Student: The target is a flavin reductase like domain-containing protein from Oscillospiraceae: MDLMTIGQAQKLTSPNPFALLSVRKNDGTTNVMAVSWWNYASNHPATVTVCLSSKGYSGQCIRESGAFGLNIVGEPLKEAAIKAGCCSGRDMDKAAAIGIPLTAQEGFSQEMVDGSRLWISCRLKDTLTIGDHVLYVGEVETIMGDPSVKGLYAWEGYGRLDTVSGV

The starting design is a 77-residue minibinder: NEDDEDEESNEEQRELIREIIEFLEEMIRILREKREDDDNDEDRRETIRQLEEKISQAKQQLKADDFDLWFLFSLNH

This is the structural model for those sequences.
């Protein structure tokens, strides 16, 4: 057993379920970012958490809009997901620049990523500041899924995005 | 065939990193063309600097054949 940093430990606990978080901006467009620090938190009421950097633009959008979506995306969107994780949507329409296929659906506060395995739309219920991150507690309003789409995972920390089979 | 499959996988990852570099360079061009603000444009300049650092790291991964997306994601949560 060797001493490890927190970053080394995170690589050893991979793979993590990967999602694109979608959230409405004040100008009415939708921002998209990459997230792996999300989890289920309750069944009744259905609740998820997402843990984001306290300095991030998407967290500001969640607080201002009171809602967010989690999109479990598959292999066709791997390059788009990496691009979404590489830059901020503060000063640009990131989803349009990348070409992320967004769709508006009844029962969803923000646009969702077309072609996803799973859509989870949430109302913001609470936040908790935890060091350099904020935990956003989302009460789930709507869930839709397509089990035939295989979801991406973050392997070796964020070293690689792949499905479970690696194809 | 496994040696051939490893080299094909490595080349696919190189192609992905090249696409990421090209995308980041385009984002910098977009940000530089939005000089509608006054002289106090430090947030935009800092964003460009961060993108330039990511491009430098991505180019180093291409040279070293060391493909790790950690740096790209850890700055944009």

Where do they meet?

Tutor: The binder's first helix lies along target E79, I82, K83, C87, M92, A97 and I98. Its second helix reaches target C86, and its tail runs past G85, Y158 and G159. All structures and outcomes here are model predictions, untested by experiment.

Student: The starting design is the current lead. Binder F23 rests on target K83, C87 and I98, while W70 lies against G157 and Y158, with a backbone hydrogen bond to Y158. Is F23D + W70T predicted to improve binding or set it back?

Tutor: It is a large setback, with no reliable pose. Burying a charged aspartate among nonpolar groups is a plausible cause, though the two mutations cannot be separated.

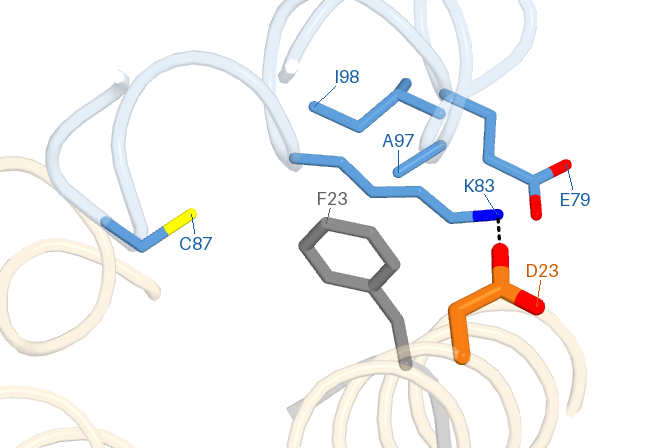
F23D beside target K83, C87 and I98, with the old side chain gray, the new one orange and target residues blue. These views use one predicted model apiece and draw its polar contacts as dashes; some don't hold up in repeat predictions, and the text doesn't count them.

Student: Binder L31 leans on target M92, and L51 grazes C86 and C87. If L31V + L51S were built, would it be expected to beat the current lead?

Tutor: Probably not; it would fall short. V31 hardly reaches M92, S51 has no lasting contact, and binder L16 leaves target E79. Shorter side chains seem to leave the sulfur-containing patch less covered.

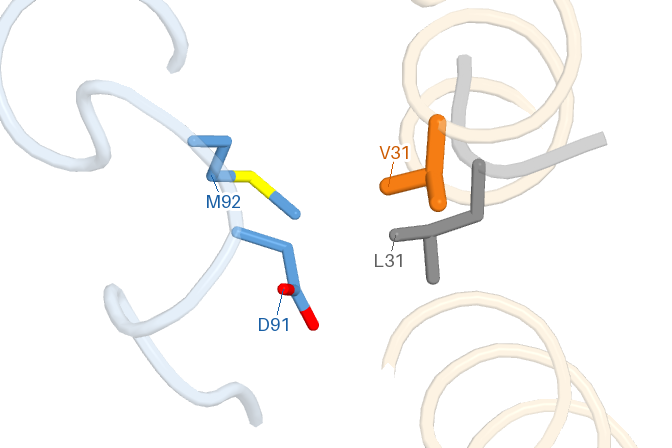
L31V near target D91 and M92.

Student: Binder I20 sits on target I82 and K83, and H77 brushes M33, S53, G56, H133 and Y158. Does I20E + H77L reduce predicted affinity?

Tutor: Yes, sharply, and the binder cannot be placed with confidence. Glutamate may suit nonpolar I82 poorly, even with K83 nearby, but H77L could contribute.

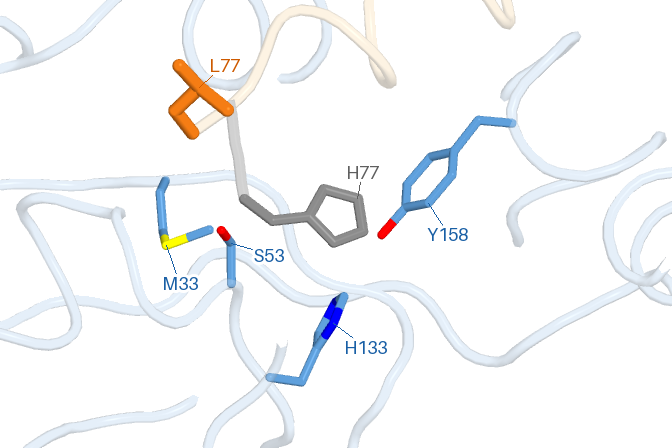
H77L with target M33, S53, H133 and Y158.

Student: F23A + L24F changes the binder's ring on target K83, C87 and I98, plus a leucine just touching C86. Is that a predicted improvement or regression?

Tutor: A regression, with an uncertain pose. Alanine presumably leaves a gap that a ring placed one residue along cannot fill.

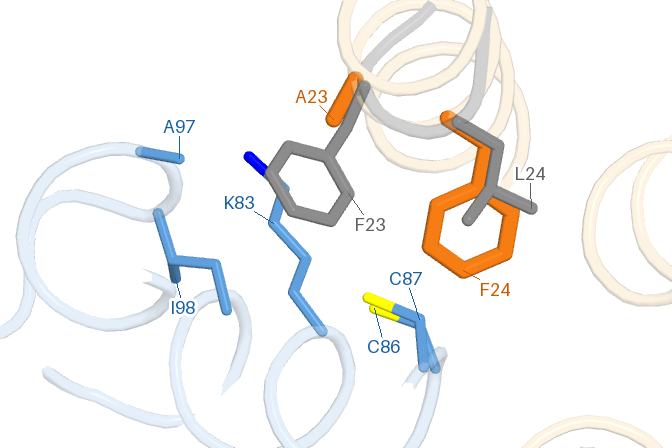
F23A + L24F near target K83, C86, C87 and I98.

Student: Binder K54 hydrogen-bonds to the target's C86 backbone, and H77 has only glancing contacts. Would K54A + H77N be expected to outdo the current lead?

Tutor: Probably not; they would be even, so the lead stays. A54 loses its contact, while N77 meets target M33 and G85 and hydrogen-bonds to G85 and S58. Gain and loss may cancel, or neither may matter much.

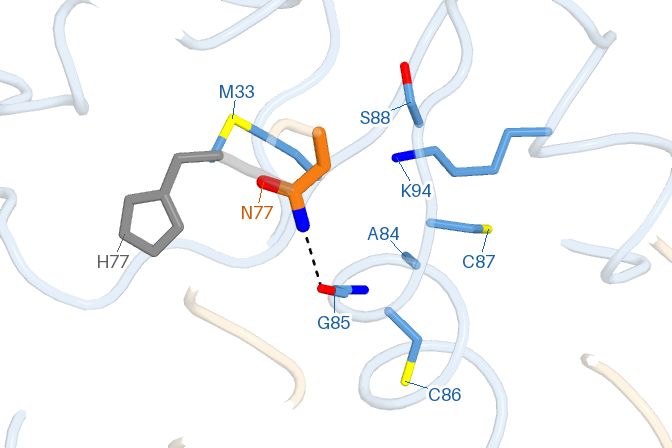
H77N near target M33, G85 and C87, with the old binder overlaid on the new pose.

Student: Binder F23 covers target K83, C87 and I98, and D68 forms a salt bridge with K11. Does F23W + D68P lower computed affinity?

Tutor: Yes. W23 keeps those partners, but P68 only skims target G159. Binder N76 gains hydrogen bonds to the S36 and W37 backbones, while E19, L31 and F73 lose target E79, M92 and Y158 respectively. The bulkier ring may shift the binder, or the missing salt bridge may matter.

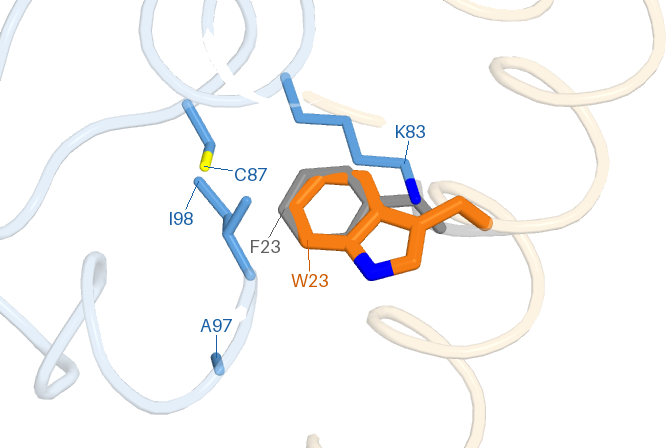
F23W against target K83, C87, A97 and I98.

Student: Binder E19 touches the like-charged target E79, and F73 nestles among I82, G85, Y158 and L161. Does E19Q + F73M come out better or worse in predicted binding?

Tutor: Neither; it is on par and is not kept. Q19 still touches E79, without the repulsion. M73 retains only I82 and G85, and binder L72 loses C86. Charge relief might offset the thinner packing.

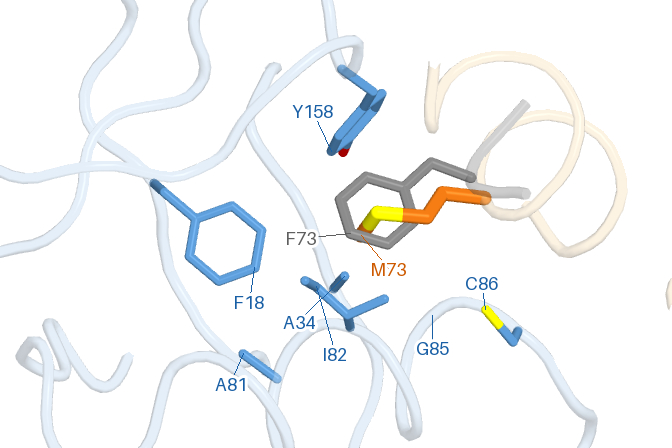
F73M among target I82, G85 and Y158.

Student: Binder L16 rests on target E79 and I82, and F23 on K83, C87 and I98. Would L16G + F23M be expected to bind better than the current lead?

Tutor: Probably not; it would fall far short, with no dependable pose. Glycine removes a side chain and tends to loosen helices, and methionine lacks the flat ring, so the helix may lose two supports together.

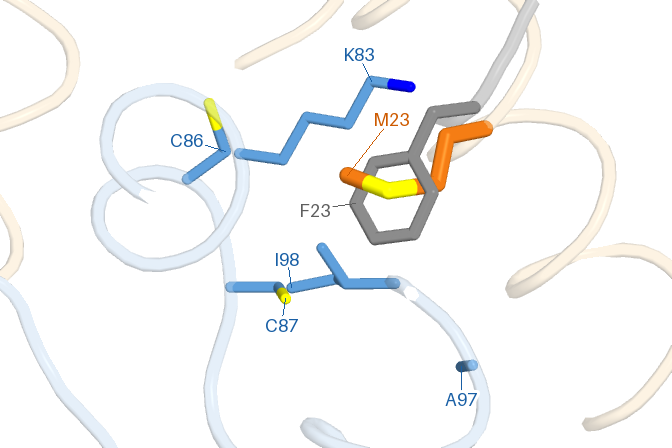
F23M near target K83, C87 and I98.

Student: Binder K34 hydrogen-bonds to the target's D91 backbone, and L51 grazes C86 and C87. Does K34E + L51F weaken predicted binding?

Tutor: Yes, it does. F51 settles onto target C87 and M92, and binder H77 onto M33, but E34 holds no steady contact. Glutamate cannot donate lysine's hydrogen bond and may be repelled by D91, perhaps outweighing the added packing.

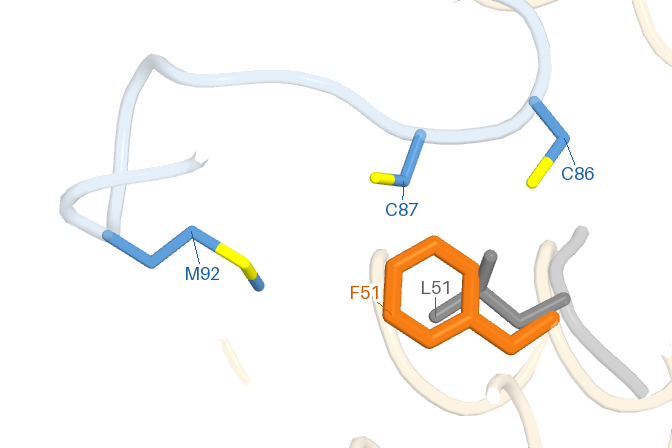
L51F beside target C86, C87 and M92.

Student: Besides L51's light touch on those cysteines, binder L69 contacts target I82 and G159, pairing backbones with G159. Is L51A + L69N a predicted step forward or back?

Tutor: A step back, and the pose is doubtful. Asparagine could still pair through its backbone, so reduced nonpolar surface at either position is a likelier explanation.

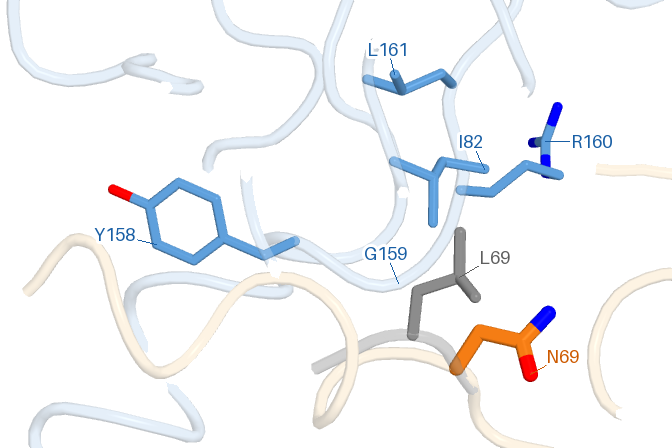
L69N near target I82, Y158, G159 and L161.

Student: F23L + K34A alters the binder's ring on target K83, C87 and I98 and its hydrogen bond to D91. Should we expect it to beat the current lead?

Tutor: Probably not; it would trail. L23 keeps K83 and I98 but misses C87, and A34 makes no stable contact. The helix's contacts rearrange: binder E19 trades E79 for a salt bridge with K83, I20 trades I82 for C86, and M27 trades A97 for C87. Those gains apparently do not repay the losses.

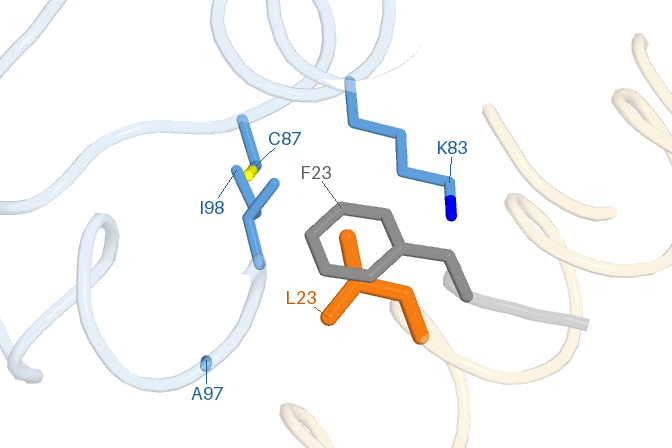
F23L with target K83, C87, A97 and I98.

Student: Binder L16 lies on target E79 and I82, while N76 touches C87 and hydrogen-bonds to the G85 and C86 backbones. Does L16I + N76R cost predicted affinity?

Tutor: It does. I16 scarcely reaches I82, and R76 instead bonds through its backbone to target H133. Binder L75 picks up A34 and V35, and H77 picks up W37, but L69 loses I82. Arginine may be too long for asparagine's spot, displacing the tail.

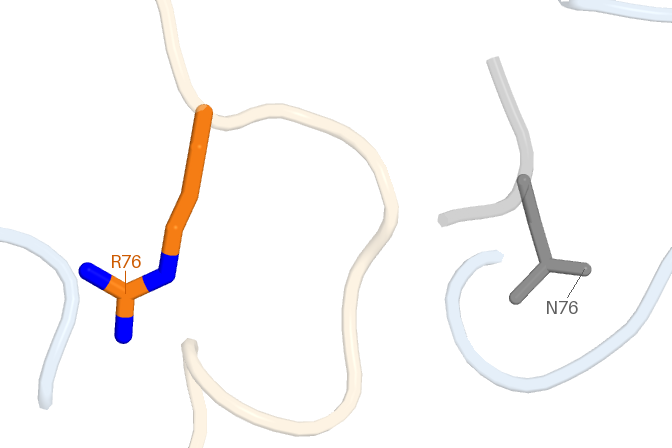
N76R, with the old binder overlaid on the new pose and no target residue close enough to draw.

Student: With binder E19 against target E79, and F23 on K83, C87 and I98, is E19Q + F23V a predicted gain or loss?

Tutor: A large loss, without a trustworthy pose. E19Q was tolerated alongside F73M, so suspicion falls on valine, which is short and poorly suited to helices.

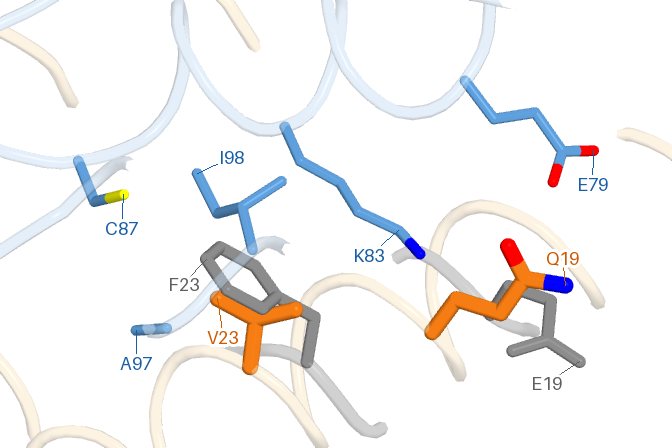
E19Q + F23V near target E79, K83, C87 and I98.

Student: Binder L16 contacts target E79 and I82, and D68 pairs with K11. If built, would L16V + D68S be expected to surpass the current lead?

Tutor: Probably not; it would do worse. V16 only brushes I82, and S68 skims G159 with no salt bridge. Like isoleucine, valine branches near the backbone and seems to lack leucine's reach, though the lost charge may also count.

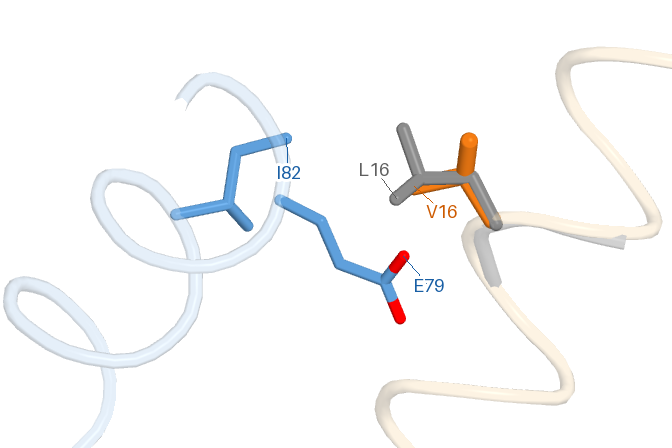
L16V beside target E79 and I82.

Student: Binder W70 lies on target G157 and Y158, pairing backbones with Y158, while L75 has no consistent contact. Does W70S + L75D reduce predicted affinity?

Tutor: No, it raises it greatly, and this design becomes the current lead. S70 still touches and pairs with Y158 and adds a hydrogen bond to the G159 backbone. D75 lightly touches G85, C87 and S88. Binder N76 gains target M33 and A34, hydrogen-bonding to the latter, while L69 stops packing against G159. Shedding two bulky hydrophobic groups may let the tail settle through polar contacts, but neither mutation can take sole credit.

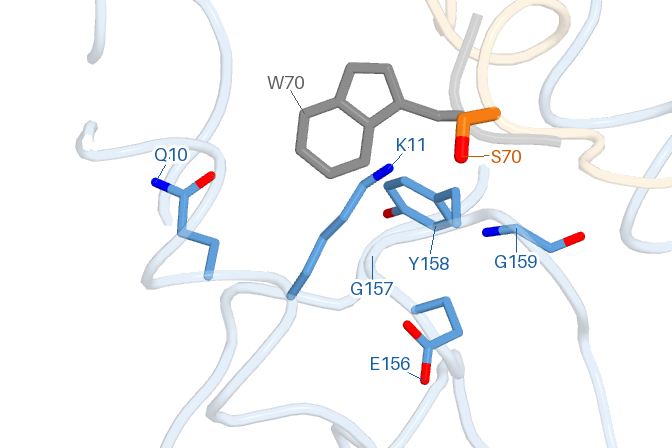
W70S near target G157, Y158 and G159.

Student: In this lead, binder T47 has no steady partner, and H77 touches target G56 and S88, its backbone bonding to N31 and S58. Is T47H + H77Y a predicted improvement or regression?

Tutor: An improvement, and both mutations are kept. H47 meets target C87, S88 and D91, hydrogen-bonding to D91 and the S88 backbone. Y77 retains the backbone bonds and spreads over G85 through S88. Binder L31 gains D91, L51 gains C87, and S70 adds a bond to Y158, although N76 gives up M33 and A34. Together, the two rings plausibly cover this stretch more fully.

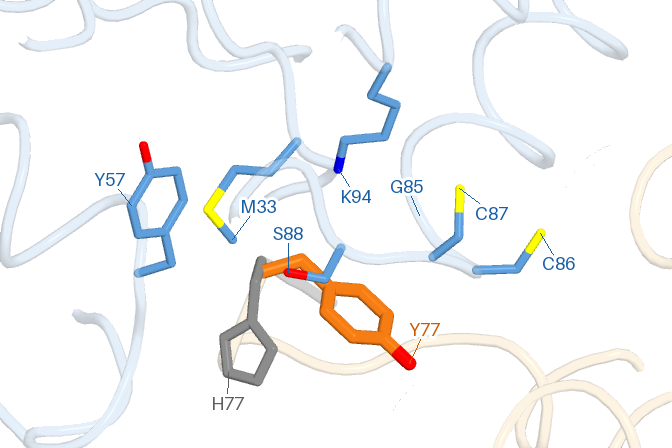
H77Y against target G85, C86, C87 and S88.

Student: Which design is best overall?

Tutor: The one carrying T47H + W70S + L75D + H77Y, predicted to bind far better than the start, with a confident interface: NEDDEDEESNEEQRELIREIIEFLEEMIRILREKREDDDNDEDRREHIRQLEEKISQAKQQLKADDFDLSFLFSDNY

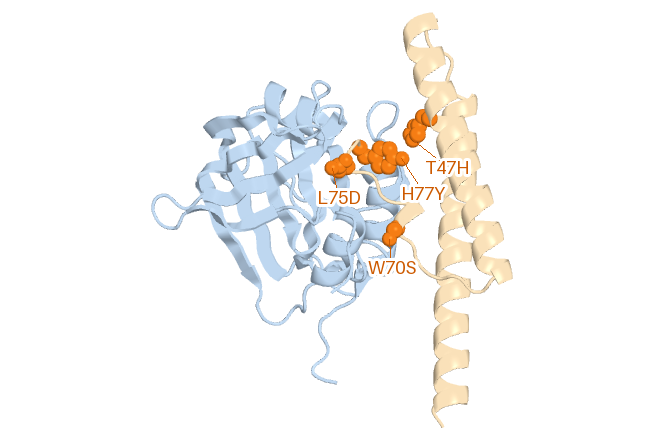
The final complex, target pale blue and binder pale orange, with side chains changed from the start as orange spheres.

Student: So what does this target want from a binder?

Tutor: The predictions favor a hydrophobic helix face: binder L16 and I20 on target I82, F23 on K83, C86, C87 and I98, and M27 and L31 on M92. Every design replacing F23 fares worse, though each carries a second mutation. Binder K34, H47 and K54 supply hydrogen bond donors for the target's C86 to D91 stretch, with L51 against C87.

In the tail, they favor backbone pairing from binder L69 and S70 to target G159 and Y158, with F73 against I82, Y158 and L161. Small polar residues suit positions 70, 75 and 76: in the final model, D75 hydrogen-bonds to target S53 and H133, and N76 to S53 and Y57. Tyrosine at 77 covers G85 through S88.

They argue against acidic residues at binder positions 20, 23 and 34, shorter or beta-branched ones at 16 and 31, shrinking 51, and arginine at 76. Since the mutations come in pairs, each preference remains an inference.